Mutations in a minibinder designed against an isochorismatase-like protein

The target is an isochorismatase-like domain-containing protein from Bacteroidota. Its site is a surface of helices and loops that mixes aromatic side chains, acidic groups and exposed backbone. The binder is a helical protein of 67 residues.

Target sequence: MSNELLILIDPQNDFTNLDGFYAQQHQTSQITNTKQKINELLSLWNKNEIVVIYSNYQFEQFQKNLGIGIPDTFGHKLDNDFSFENDFTYISKNQHSAFTSKDFNDFLDNTNPSKLFLCGYLAEYCVEQTAIDALKNNYKVCLIEDCIGTGDDVQYRKDEMILKLGQDGAEMTNSNELIQQKNDRQNSQ

Starting binder sequence: GVEALEKLLAKARAATTVEEMEKLYVEVKQALDKLLVEARNDPEAKKEIMSVFEQAMDALEEQYEKQ

Predicted complex (target, then binder):
């Protein structure tokens, strides 16, 4: 039984689109490069094992000048560069870690996954905090390194989070290894 | 142009209720998103748009802190 979840974090225009907020503050070529790789993974994974986590930031919770993830804005909308399908699972959060979402915790309790594969944005914020909490809750965690993005000018933060999480027990992979593993599994049947 | 954000900035500075501030918060970001698309090929316009946006968000935070 392979109940392995692919968890895509914050694929929203404010984080990933060149017309979104983050791209006005940072160069985002690395983020852009992740989209095609993530779309390949989305085509590879069983649809009922794909979870899209997205941020809904409210005025009362984020009274800082972030300008990111505000409902009813272009920036909040999921980025159309991703191959989203209606039968994926979509879960909102209003803090960095997905584990702060009751709906996400309920989903994990109901599906009891053997491993969580994390991708998405931003490496040193929502992805890192979600990975930390997943490990604390005794989930097996695998980071898909070339599908985790942040600003070109702060890639060292991604490098640091990967090292830290590896020391804390997270596994590492990349999109090419996952494609090969899925193909090998198919051929062994 | 940036005039839409400048009008919202003035409203943010004058806001007195949380309901007003919550509505303006969304409106300021909606205006920003629209203006950034319109200015996608104009870096100087983007700088001005971002500056006024930041002032509007600062004004909302300041007014909220008075509550």
């Amino acid at each position: 039984m392979s109940n392995e979840l692919l968890i895509l974090i914050d694929p929203q225009n404010d984080f990933t689109n060149l017309d979104g907020f983050y791209a006005q503050q940072h160069q985002t070529s690395q983020i852009t490069n992740t989209k095609q790789k993530i779309n390949e993974l989305l085509s590879l994974w069983n649809k009922n094992e794909i979870v899209v986590i997205y941020s809904n930031y409210q005025f009362e919770q984020f009274q800082k000048n972030l300008g990111i993830g505000i409902p009813d804005t272009f920036g909040h909308k999921l980025d159309n560069d991703f191959s989203f399908e209606n039968d994926f699972t979509y879960i909102s959060k209003n803090q960095h870690s997905a584990f702060t979402s009751k709906d996400f915790n309920d989903f994990l309790d109901n599906t009891n996954p053997s491993k969580l594969f994390l991708c998405g944005y931003l490496a040193e914020y929502c992805v890192e905090q979600t990975a930390i909490d997943a490990l604390k809750n005794n989930y097996k965690v695998c980071l898909i390194e070339d599908c985790i993005g942040t600003g070109d000018d702060v890639q060292y933060r991604k490098d640091e989070m990967i090292l830290k999480l590896g020391q804390d027990g997270a596994e590492m992979t990349n999109s090419n290894e996952l494609i090969q593993q899925k193909n090998d599994r198919q051929n062994s049947q | 142009g940036v005039e839409a954000l400048e009008k919202l900035l003035a409203k943010a500075r004058a806001a007195t209720t949380v309901e007003e501030m919550e509505k303006l918060y969304v409106e300021v970001k909606q205006a920003l998103d629209k203006l950034l698309v319109e200015a996608r090929n104009d870096p100087e316009a983007k700088k001005e748009i971002m500056s006024v946006f930041e002032q509007a968000m600062d004004a909302l935070e300041e007014q909220y802190e008075k509550q």

All complexes described here are models, and every outcome is a prediction drawn from them rather than a measurement.

The binder faces the target with its second and third helices. At one end of the site, the binder's Met21, Glu22, Tyr25 and Tyr64 gather around target Phe59. In the middle, its Lys29, Gln30 and Asp33 meet target Asp14 and the stretch from Gly67 to Gly75. At the other end, the binder covers target Asp19, Phe21 and Gln24. Each variant is compared with the template, the best design up to that point, and mutations always refer to the binder.

Variant 1 combines V26L and K46L. Val26 grazes the target loop from Ile70 to Thr73, while Lys46 lies against target Gln24 and hydrogen bonds to it. The pair is predicted to destabilize the complex greatly. No reliable binding arrangement emerges, so new contacts cannot be assigned. Leucine cannot supply the lysine's hydrogen bond and may crowd the loop at position 26, but the two effects cannot be separated.

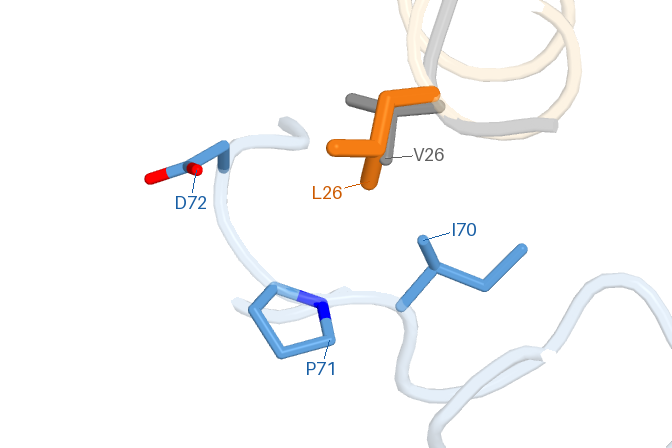
V26L, laid onto the template's pose beside target Ile70, Pro71 and Asp72, with the old side chain in gray, the new one in orange and target residues in blue. Dashes in these pictures mark polar contacts in a single prediction; the text goes by what most predictions agree on, which may be fewer bonds.

Variant 2 carries Y25W and E61Q. Tyr25 rests against target Gln58, Phe59 and Ile70, and Glu61 only brushes target Gln63. These mutations are predicted to stabilize the complex, and the variant becomes the template. Trp25 keeps the tyrosine's partners and also reaches target Phe62 and Pro71, while Gln61 settles against Phe62. The binder's Val18 now meets Phe59, and its Glu22 is no longer close to the like charge of target Glu60. The larger indole ring probably fills this hydrophobic patch better, although removing a negative charge near an acidic surface may also contribute.

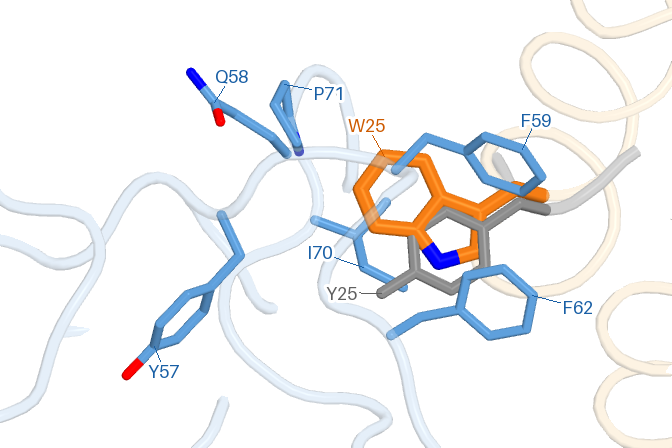
Y25W with target Tyr57, Gln58, Phe59, Phe62, Ile70 and Pro71.

Variant 3 introduces V37T and K46R. Val37 contacts target Asp19, and Lys46 is hydrogen bonded to target Gln24. The prediction is a less stable complex. Arg46 retains the bond to Gln24 and adds a salt bridge to Asp19 and a hydrogen bond to the backbone of target Leu18. However, Thr37 hardly reaches Asp19, and the binder's Leu32 loses target Phe21. The added polar contacts, exposed to competition from water, may be worth too little to offset a looser fit.

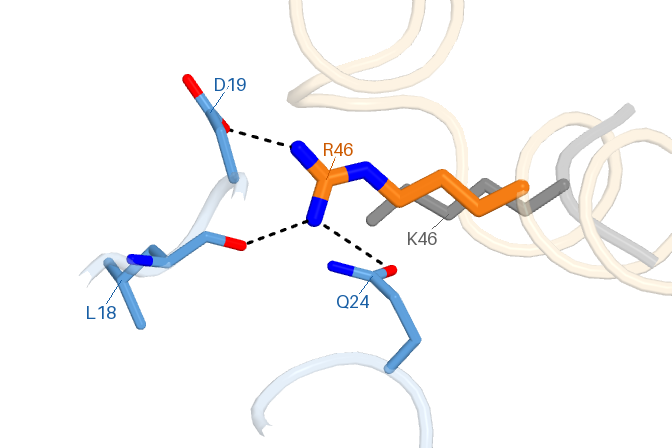
K46R with target Leu18, Asp19 and Gln24.

Variant 4 brings together K7E, Q30R and D33E. Lys7, in the first helix, has no lasting contact with the target. Gln30 hydrogen bonds to the backbone of target Asp72 and touches Thr73. Asp33 bonds to the backbone of target Phe74 and Gly75, despite lying near the like charge of Asp14. Together the mutations are predicted to stabilize the complex, and all are carried forward. Glu7 remains away from the interface, Arg30 keeps the backbone bond while leaning on Asp72 itself, and Glu33 reproduces the aspartate's contacts. A positive charge beside Asp72 and a longer reach at position 33 are plausible benefits, but neither is tested alone.

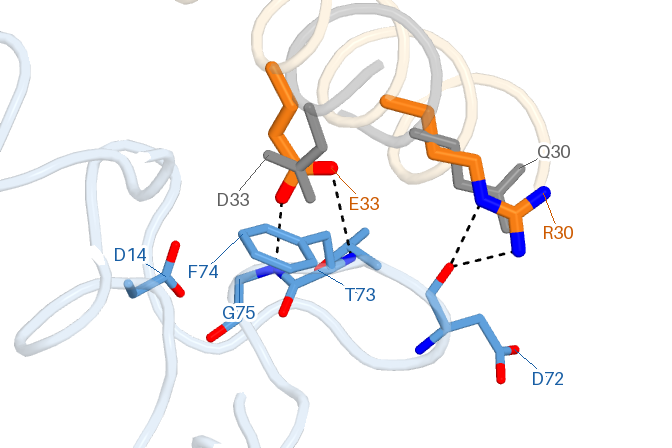
D33E and Q30R with target Asp14, Asp72, Thr73, Phe74 and Gly75.

In variant 5 the mutations are R30M, L32A and E33Y. Arg30 and Glu33 hold the target backbone at Asp72, Phe74 and Gly75, and Leu32 lies on target Phe21. A large destabilization is predicted. Met30 only skims target Thr73, and Ala32 scarcely reaches Phe21. Tyr33 hydrogen bonds to target Asp14 and touches Phe21, Phe74 and Gly75, but makes no bond to their backbone. Elsewhere, the binder's Lys29 gains Phe21 and its Glu54 bonds to target Gln25, while Val37 loses target Asp19. Giving up the backbone hydrogen bonds is the likeliest cost.

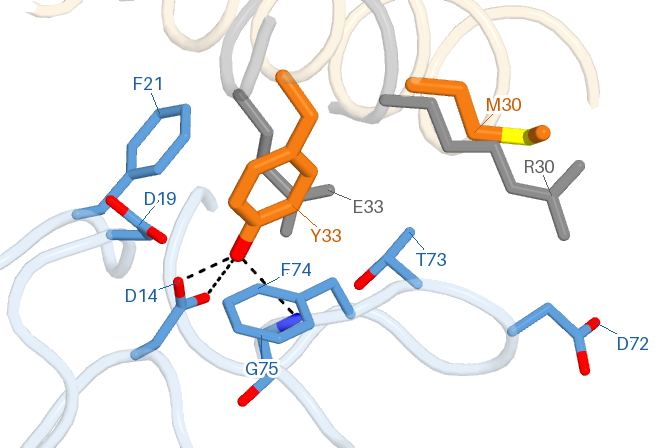
E33Y and R30M with target Asp14, Asp19, Phe21 and Asp72 through Gly75.

Variant 6 pairs M21Y with Y64H. Both original residues touch target Phe59, and Tyr64 also meets target Glu60. This combination is predicted to destabilize the complex severely. Tyr21 finds no steady partner, and His64 keeps only Phe59. Neighbors suffer too, as the binder's Trp25 loses target Gln58 and Pro71 and its Gln61 loses target Phe62. The cluster around Phe59 seems to depend on closely matched shapes, which a rigid ring at position 21 or a smaller one at 64 could upset.

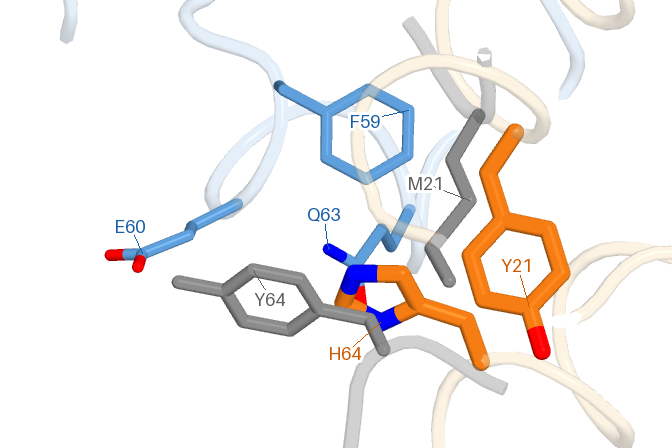
Y64H and M21Y with target Phe59, Glu60 and Gln63.

Variant 7 contains E22M and R40K. Glu22 sits against target Phe59, and Arg40, in the loop after the second helix, forms a salt bridge with target Asp19. Predicted stability is essentially unchanged, so the template stays. Met22 still touches Phe59 and Lys40 still pairs with Asp19, suggesting that each replacement does much the same job as the original.

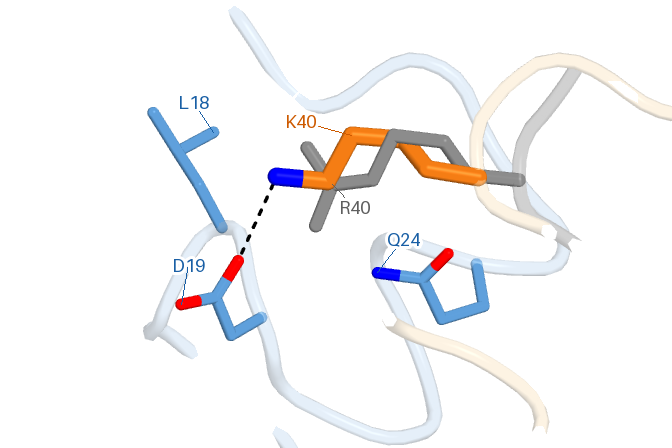
R40K with target Leu18, Asp19 and Gln24.

Variant 8 makes the mutations E33R and L36F. Glu33 bonds to the backbone of target Phe74 and Gly75 near Asp14, and Leu36 rests on target Gln24. The complex is predicted to be strongly destabilized, and the modeling cannot place the binder with confidence. Arginine might seem a better neighbor for Asp14, but it cannot accept hydrogen bonds from backbone amides as a carboxylate does. The bulk of Phe36 could also be responsible.

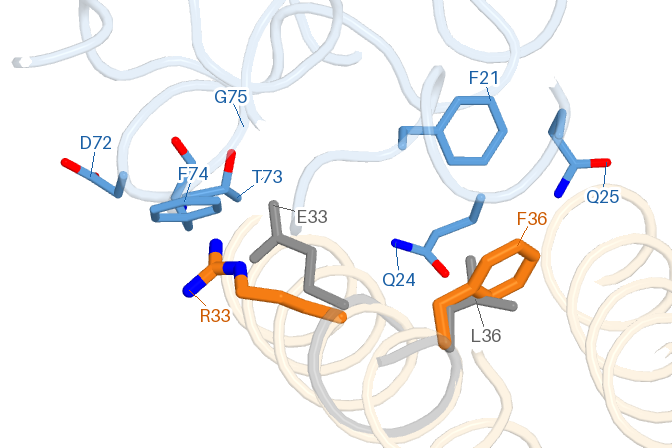
E33R and L36F, laid onto the template's pose, with target Phe21, Gln24, Gln25 and Asp72 through Gly75.

Variant 9 consists of V26P and R30N. In the template both residues contact target Asp72, with Arg30 also bonding to its backbone. The mutations are predicted to destabilize the complex. Asn30 preserves that bond but shifts onto target Thr73, Pro26 makes only glancing contact with the loop, and the binder's Trp25 picks up target Tyr57. Proline probably strains the second helix, and the loss of positive charge beside Asp72 may add to the cost.

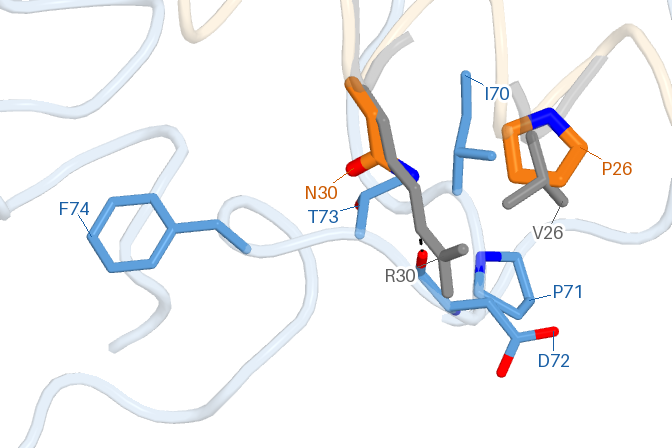
V26P and R30N with target Ile70 through Phe74.

Variant 10 combines K29A, R30D and Y64F. Lys29 forms a salt bridge with target Asp14, bonds to the backbone of Gly67 and runs alongside Ile70 and Thr73. Arg30 holds target Asp72, and Tyr64 touches target Phe59 and Glu60. Predicted stability falls sharply, with no dependable model of the bound state. Alanine can reproduce neither the lysine's reach nor its charge, and Asp30 would put an acid beside Asp72. Either seems more disruptive than removing the hydroxyl at position 64.

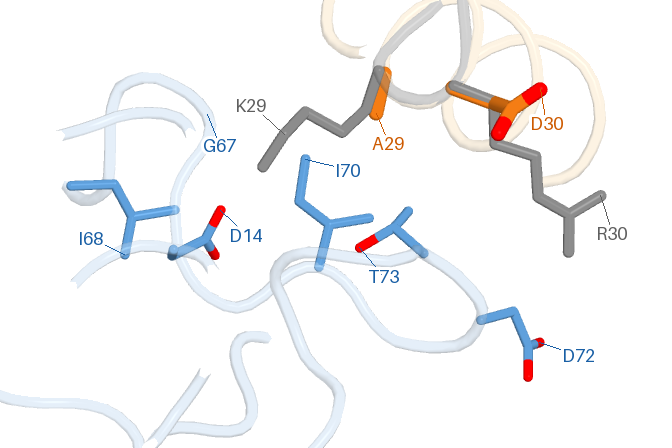
K29A and R30D, laid onto the template's pose, with target Asp14, Gly67, Ile68, Ile70, Asp72 and Thr73.

Variant 11 carries L32N and E54K. Leu32 lies on target Phe21, whereas Glu54 has no persistent partner on the target. The pair is predicted to stabilize the complex and passes into the template. Asn32 touches Phe21 only lightly, and Lys54 makes no steady contact, so the contacts do not explain the gain. A more positive binder may suit this acidic site at longer range. The result also suggests that reduced contact at position 32 is not the main problem in variant 5.

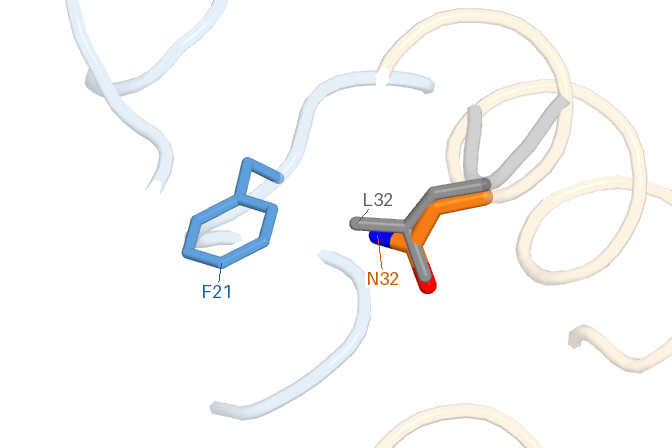
L32N with target Phe21.

Variant 12 introduces F53V and Q61W. Phe53 sits against target Phe21 and Gly67, and Gln61 against target Phe62. The models predict destabilization. Trp61 touches Phe62 without gaining further partners, while Val53 is out of steady contact and the binder's Met50 also loses Phe21. Valine is probably too short to maintain the hydrophobic cover over that ring.

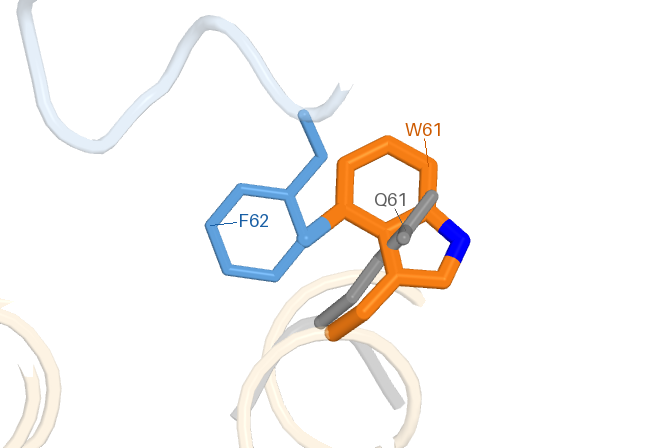
Q61W with target Phe62.

Variant 13 joins E22Y, K29S and M50H. Glu22 touches target Phe59, Lys29 links target Asp14 and Gly67, and Met50 contacts target Phe21 and Gln25. These changes are predicted to destabilize the complex markedly, and no trustworthy placement of the binder is found. As in variant 10, shortening Lys29 removes the means of forming the central salt bridge. That is a likely cause, although both variants carry other mutations.

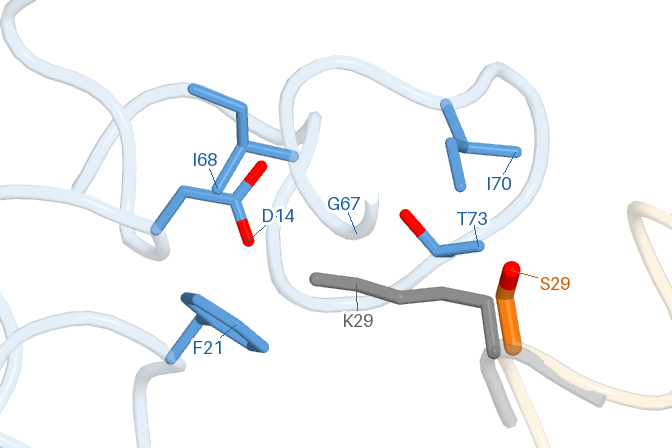
K29S with target Asp14, Phe21, Gly67, Ile68, Ile70 and Thr73.

In variant 14 the mutations are E33Q and F53Y. Glu33 bonds to the backbone of target Phe74 and Gly75, and Phe53 contacts target Phe21 and Gly67. Although both are conservative changes, the predicted destabilization is large. Gln33 still touches Phe74 but bonds to the backbone of target Asp19 instead. Tyr53 merely grazes target Phe21, Leu66 and Gly67, and the binder's Val26 loses target Asp72. The backbone site appears to prefer a carboxylate even with Asp14 nearby, and the added hydroxyl may push the ring at position 53 out of place.

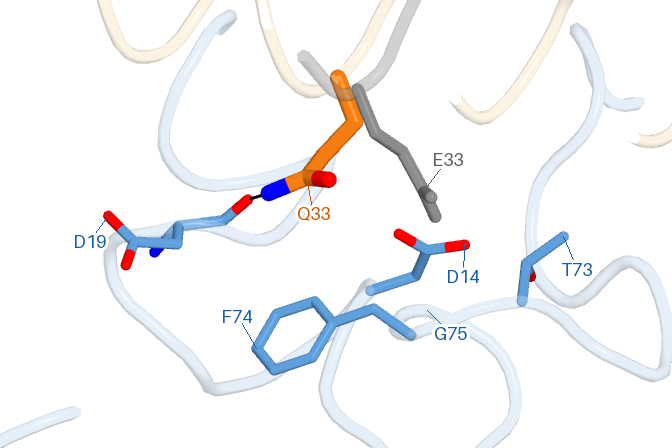
E33Q with target Asp14, Asp19, Thr73, Phe74 and Gly75.

Variant 15 pairs M21Q with F53T. Met21 rests on target Phe59, and Phe53 on target Phe21 and Gly67. A much less stable complex is predicted. Gln21 still meets Phe59, but Thr53 has no lasting contact. The binder's Val18 gains Phe59 and its Trp25 gains target Phe62, while Val26 loses target Asp72 and Leu60 loses Phe59. Removing the phenyl ring probably leaves a gap, as in variant 12, and a polar residue at position 21 may compound the loss.

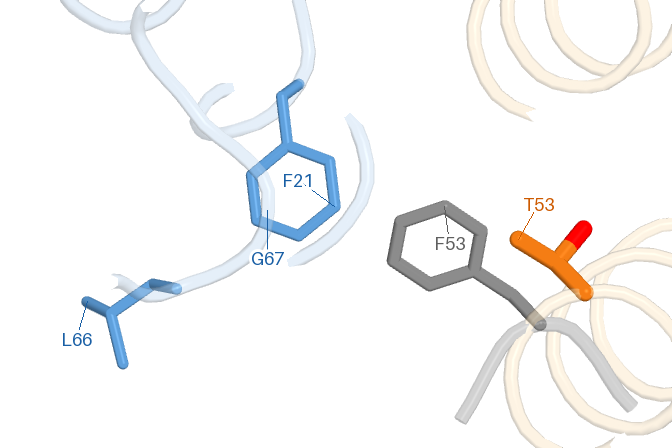
F53T with target Phe21, Leu66 and Gly67.

The best design overall is variant 11, which accumulates K7E, Y25W, Q30R, L32N, D33E, E54K and E61Q. Its modeled interface is confident, and the complex is predicted to be far more stable than that of the starting design.

Final binder sequence: GVEALEELLAKARAATTVEEMEKLWVEVKRANEKLLVEARNDPEAKKEIMSVFKQAMDALQEQYEKQ

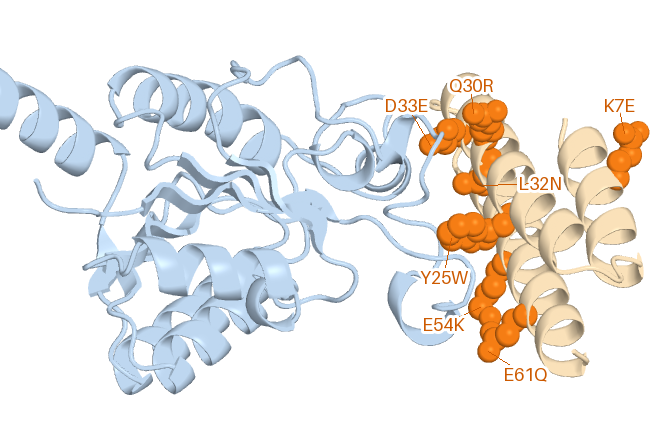
The whole final complex, with the target in pale blue, the binder in pale orange and side chains that differ from the start as orange spheres.

Because every variant changes several residues, preferences at individual positions remain inferences. At the center of the site, the predictions favor binder Lys29 reaching target Asp14 and Gly67, a hydrogen bond donor such as arginine at position 30 for the backbone of target Asp72, and a carboxylate at position 33 for the backbone of target Phe74 and Gly75. On either side they favor hydrophobic residues of the right shape: binder Met21, Trp25 and Tyr64 around target Phe59, with neutral Gln61 beside target Phe62, and binder Met50 and Phe53 over target Phe21. At the edge, they favor keeping binder Lys46 at target Gln24 and either arginine or lysine at position 40 for target Asp19. Binder position 32 tolerates a polar residue, and position 22 accepts methionine. The changes to avoid, according to these models, are shortening Lys29, removing the acid at position 33, exchanging Phe53 for a smaller or more polar residue, and placing proline in the second helix.